Biochemist: The target is an NAD(P)H-dependent oxidoreductase from Armatimonadota.

Target sequence: MRNDDRPYRSRIDNLSEMSRVLIINGSLGGRQGNTAELLAIASDALEPKAQVSHLELVREPSMDRILEEVQKADGFLFGTGTYWDSWGSPMQRFLEMTAHTEGSVLWFGKPAGVIVTAHAVGAKSVVSRLFGVLNMYGMLIPPMSGMAYTFVNEVALQTASDHLRDELWKAEDALVVVHNLLQAVEGGRDWRSWSTCEGQSGEKWLFAYSGREPSPS

Starting minibinder: MTEEEREEKIKLAKKAAVKVMLYLKHGSDVETDEDIKRIIHEVMEDNGVEDSEETAQQILDILQELLSEMQ

Structural biologist: All structures and binding outcomes here are computed predictions, not measurements.

Biochemist: Would the binder substitutions K14V and L24E hurt how it sticks to the target?

Structural biologist: No, likely no real effect is predicted, so neither is kept. In the binder's first helix, V14 touches target T159 as lysine did. E24 gives up leucine's contacts with target K124, instead touching V121 and hydrogen-bonding through its backbone to W169. Gains and losses may cancel.

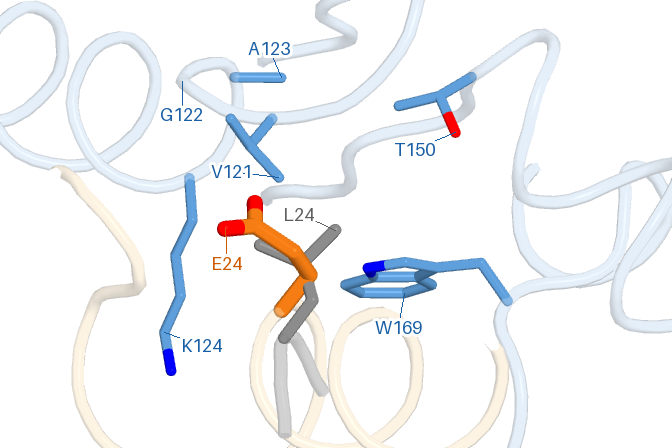
L24E near target V121, K124 and W169, with the old side chain gray, the new one orange and target residues blue. In every panel, a dashed line is a polar contact in that particular model; the discussion ignores those that don't recur across predictions.

Biochemist: Is the A17Y, L24M variant a stronger binder?

Structural biologist: No, it should bind about as well, so the starting design stays. Y17 retains alanine's contacts with target V155 and A156 and adds a hydrogen bond to the V152 backbone. M24 trades target W169 for V121. The binder shifts, apparently accommodating the larger ring without profit.

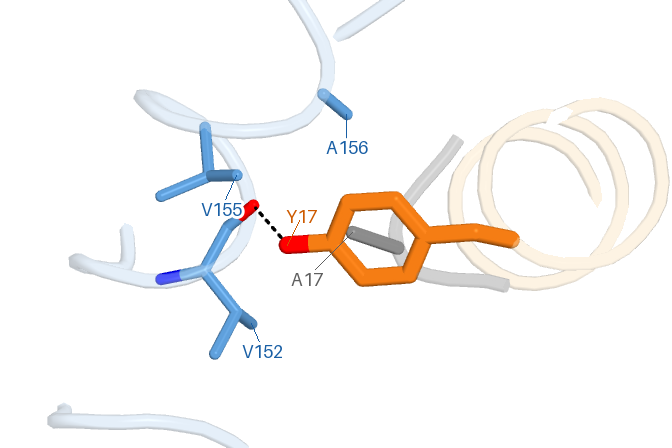
A17Y beside target V152, V155 and A156.

Biochemist: True or false: D46L with Q71W would cost the binder some binding.

Structural biologist: False; predicted binding is retained, though neither is adopted. L46, in the second helix, adds target Y209 to aspartate's contact with S210. The terminal W71 rests against target F151, which glutamine only grazed. Extra hydrophobic contact at these spots seems to buy little.

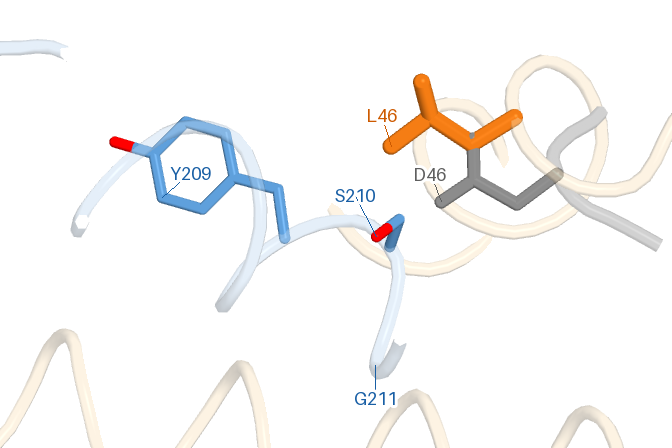
D46L beside target Y209 and S210.

Biochemist: Do K25M and D46S leave affinity intact?

Structural biologist: No, predicted affinity drops, and both are discarded. Binder K25 lay against target L168, W169 and W194 and formed a salt bridge with D173, while D46 touched S210. The variant has no reliable placement to inspect. Methionine cannot form that bridge, a plausible cause, but D46S may contribute.

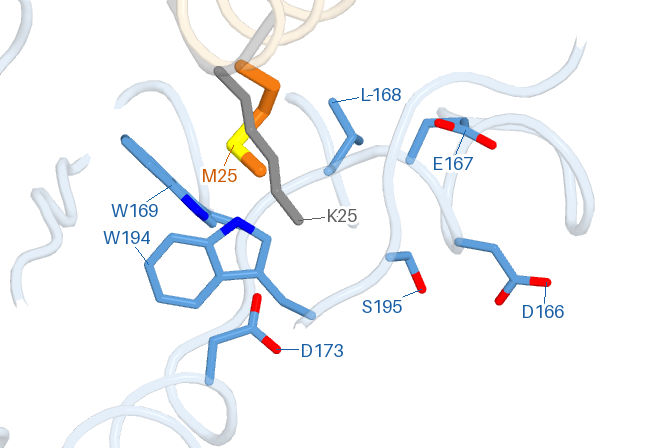
K25M with target L168, W169, D173 and W194.

Biochemist: In the model, do S28L and D29G tighten or loosen the complex?

Structural biologist: They tighten the modelled complex, giving us a new lead. These residues, in the loop after the first helix, had no stable target contact and now just brush target K124. Binder K25 also gains a backbone hydrogen bond to K124. Glycine's flexibility might help the loop settle, though the substitutions are not separated.

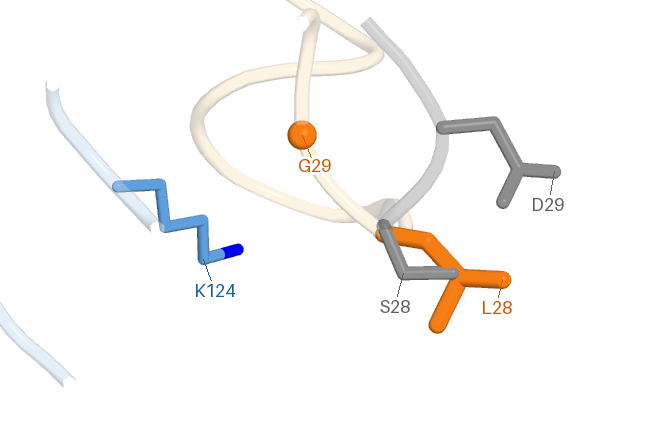
S28L and D29G near target K124, with the old binder laid onto the new pose.

Biochemist: Good or bad for binding: K19L with T32Y?

Structural biologist: Bad, by prediction, so the current lead stays. L19 meets target W205 and L206 where lysine met Y209. In the loop, Y32 loses threonine's light touch on target V121. Binder A17 also parts from target A156, and L22 from Y209, so the first helix may sit less well.

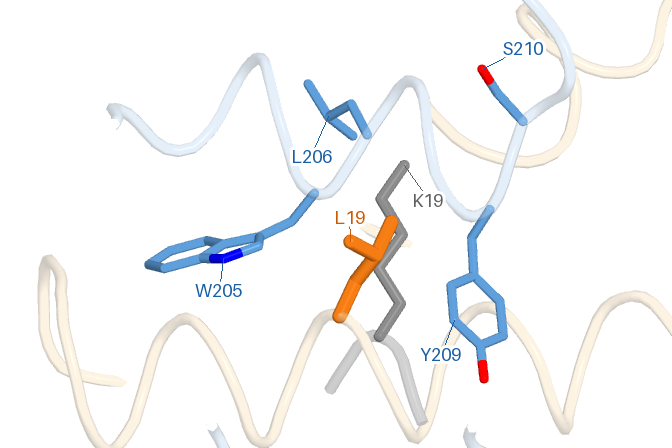
K19L with target W205, L206 and Y209.

Biochemist: Would Q64F and M70Q hurt binding?

Structural biologist: No, they're predicted to help, and both join the lead. In the third helix, Q64 had no consistent partner, whereas F64 lies against target H119 and A120. Q70 keeps methionine's contacts with target E154 and V155, reaches F151 and hydrogen-bonds to Q158. Either the ring's packing or the amide's bond could explain the gain.

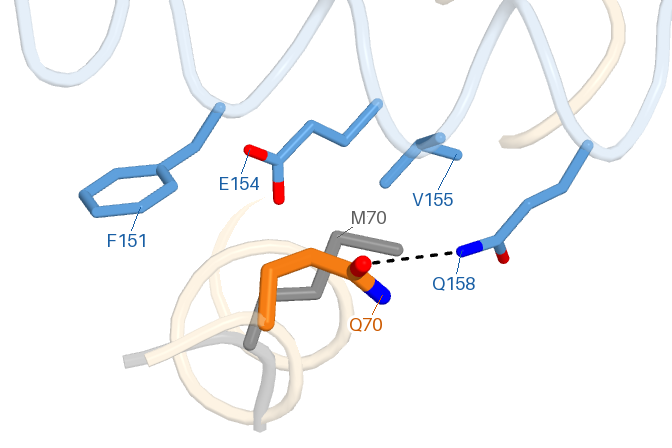
M70Q among target F151, E154, V155 and Q158.

Biochemist: Is the M21L, K25L variant a stronger binder?

Structural biologist: No, it's predicted to be far weaker, and is dropped. Binder M21 nestled against target V152, N153 and A156, while K25 combined hydrophobic contact with its bridge to D173. Branched leucine may fit poorly, and it carries no charge. With no trustworthy pose, I can't apportion blame.

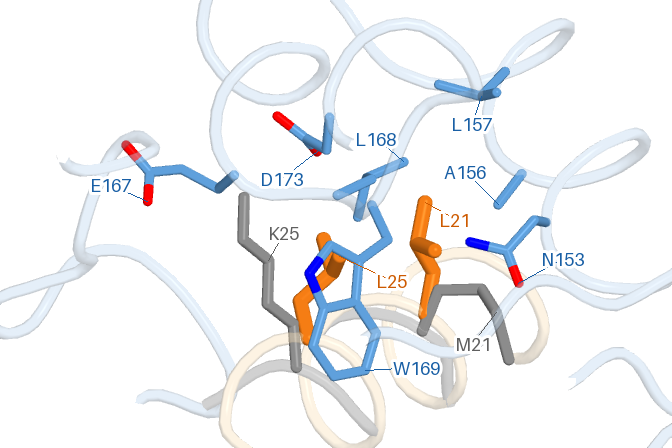
M21L and K25L, laid onto the earlier pose, with target N153, A156, W169 and D173.

Biochemist: True or false: Y23F with F64L would cost some binding.

Structural biologist: True, much predicted binding is lost, so the current lead stands. F23 contacts target W205 and Y209, where tyrosine only skimmed W205. But L64 loses the ring's hold on target H119 and A120, and binder V30 loses a backbone hydrogen bond to target G122. That suggests the ring at 64 matters, without clearing Y23F.

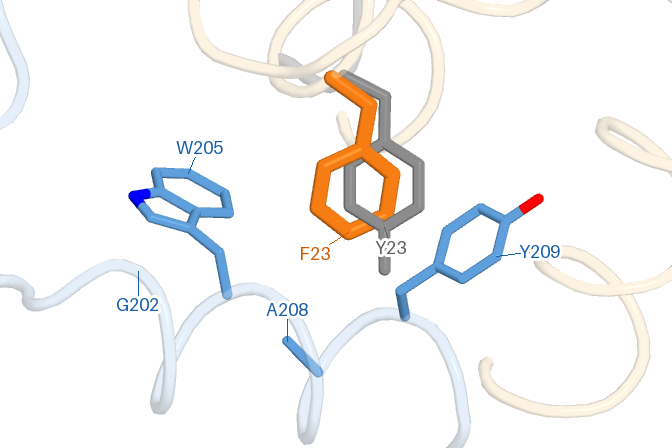
Y23F near target W205 and Y209.

Biochemist: Do K14E and A17P leave affinity intact?

Structural biologist: No, computed affinity falls, and neither is kept. E14 loses lysine's contact with target T159. P17 still touches target V155 and A156, but proline lacks the amide hydrogen a helix needs. Distortion could explain why binder V18 leaves target T159 and V20 leaves V152.

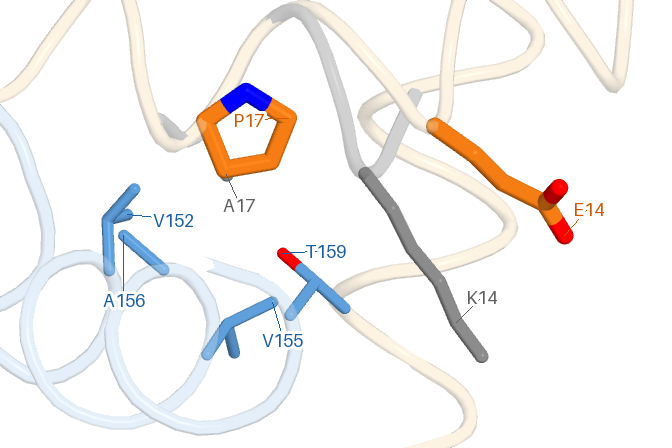
K14E and A17P with target V152, V155, A156 and T159.

Biochemist: Do K19R and H26R tighten or loosen the modelled complex?

Structural biologist: They loosen it greatly in the model, and are set aside. Binder K19 had no lasting contact in the current lead, while H26 hydrogen-bonded to target E167 and touched T196 and C197. The variant finds no dependable pose, so contacts don't explain the loss.

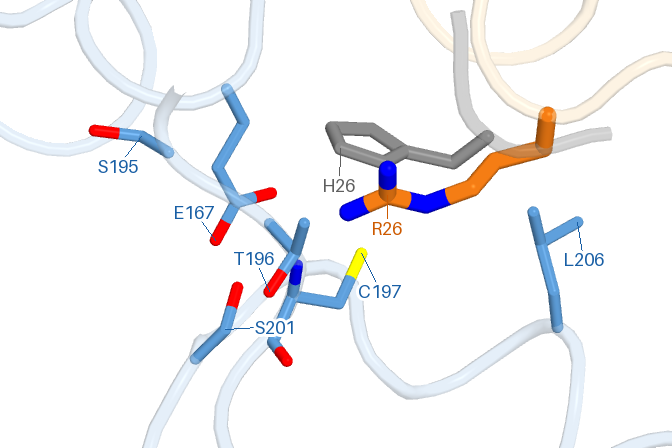
H26R with target E167, T196 and C197.

Biochemist: Good or bad for binding: K14R with L24E?

Structural biologist: Good, the predictions say, and both are carried forward. R14 keeps target T159 and adds a hydrogen bond to Q158. E24 loses leucine's contact with target W169 but stays against K124, adding a hydrogen bond to its backbone. L24E with K14V was neutral, so the gain may depend on arginine or on the lead's other changes.

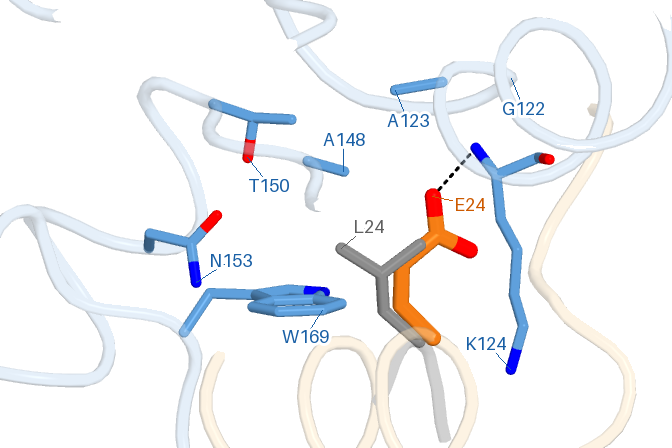
L24E with target G122, A123, K124 and W169.

Biochemist: Would A17G and Y23M hurt binding?

Structural biologist: Yes, they're predicted to hurt badly, so we keep the current lead. Binder A17 sat against target V155 and A156, while Y23 merely grazed Y209. No convincing pose emerges. Glycine removes the contacting methyl and tends to destabilize helices, though losing the tyrosine could also matter.

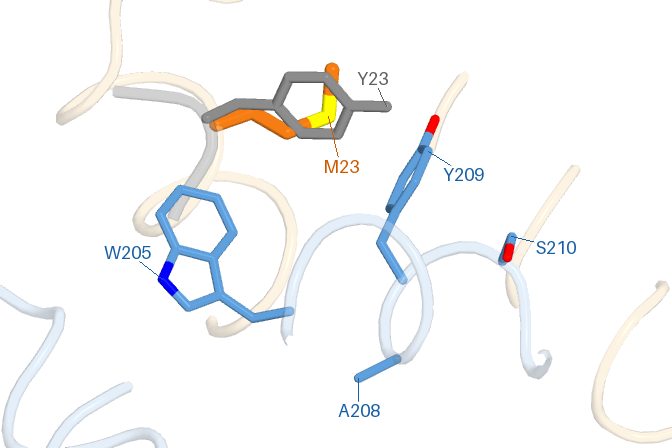
Y23M near target W205 and Y209.

Biochemist: Is the E24L, L67F variant a stronger binder?

Structural biologist: No, it's expected to be much weaker, and is not retained. L24 regains target W169 but loses glutamate's hydrogen bond to the K124 backbone. In the third helix, F67 keeps target H119, A120 and V152 but loses F151, and binder F64 leaves A120. The added ring may crowd this patch.

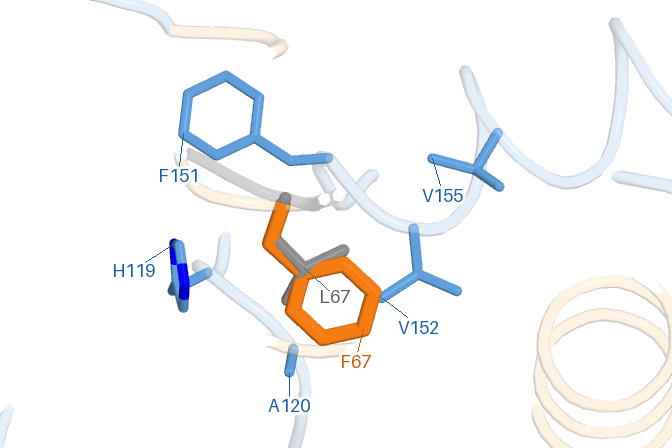
L67F among target H119, A120, F151 and V152.

Biochemist: True or false: H26R with L67I would cost some binding.

Structural biologist: False; predicted binding improves, and this becomes the current lead. R26 loses histidine's contact with target C197, but keeps the hydrogen bond to the E167 backbone and forms a salt bridge with its side chain. I67 preserves leucine's contacts. Binder E24 gains hydrogen bonds to the target backbone at G122 and A123, while several binder backbone bonds to K124 disappear. So arginine can work at 26; its earlier setback may reflect K19R or the different background.

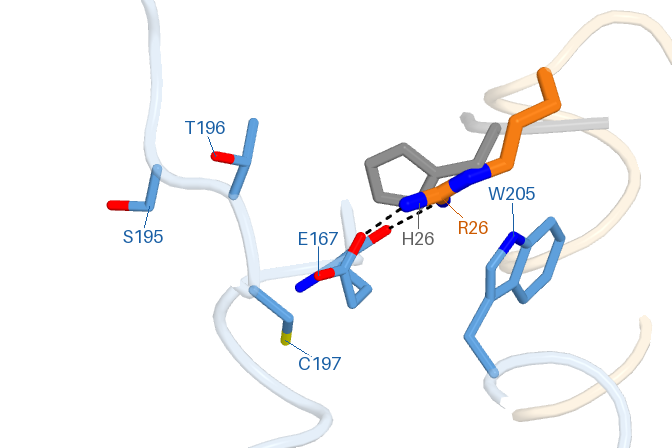
H26R with target E167, C197 and W205.

Biochemist: Do E31D and R38P leave affinity intact?

Structural biologist: Predicted affinity actually increases, and both are kept. In the loop, E31 only brushed target D85, V121, G122 and S125. The shorter D31 hydrogen-bonds to S125, and binder T32 now meets target D85. Position 38, in the second helix, has no steady contact before or after, so any effect of proline is presumably indirect.

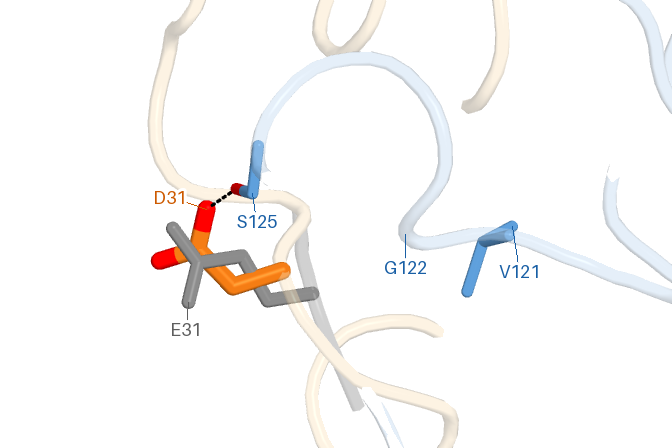
E31D with target V121, G122 and S125.

Biochemist: Which design comes out best overall?

Structural biologist: That last one, which is predicted to bind far better than the start, with a confidently modelled interface. It carries K14R, L24E, H26R, S28L, D29G, E31D, R38P, Q64F, L67I and M70Q.

Final sequence: MTEEEREEKIKLARKAAVKVMLYEKRGLGVDTDEDIKPIIHEVMEDNGVEDSEETAQQILDILFELISEQQ

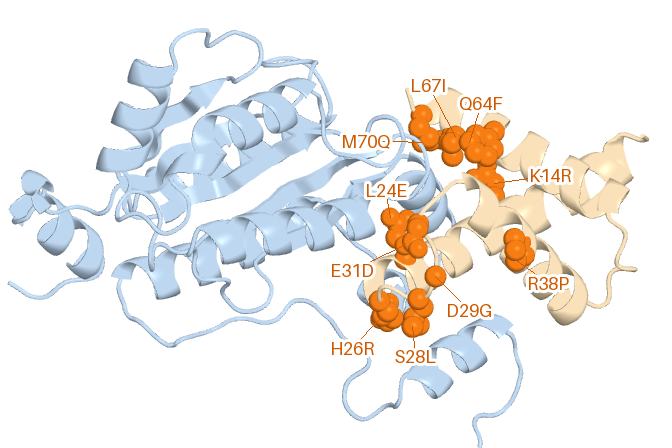
The final complex, target pale blue and binder pale orange, with side chains that differ from the start as orange spheres.

Biochemist: So what does this target want from a binder?

Structural biologist: The predictions favor a hydrophobic core with well-placed polar groups around it, though paired substitutions leave individual credit uncertain. Binder A17, V18, V20 and M21 cover the target helix from V152 to T159, with R14 at the edge. L22 and K25 lie against target L168, and K25 also against W169 and W194. On the third helix, an aromatic at 64 and an aliphatic residue at 67 suit target H119 and A120, with 67 also reaching F151 and V152.

Among polar groups, the models favor glutamate at binder 24 for the target's G122 to K124 backbone, arginine at 26 for E167, aspartate at 31 for S125, and glutamine at 70 for Q158. Leucine at 28 and glycine at 29 appear to suit the loop.

They argue against glycine or proline at binder 17, glutamate at 14, leucine at 21 or 64, and phenylalanine at 67. Replacing K19, Y23 or K25 also accompanies a predicted loss every time, although K25's salt bridge is absent from the final interface. Adding hydrophobic bulk at 46 and 71 brings no predicted gain.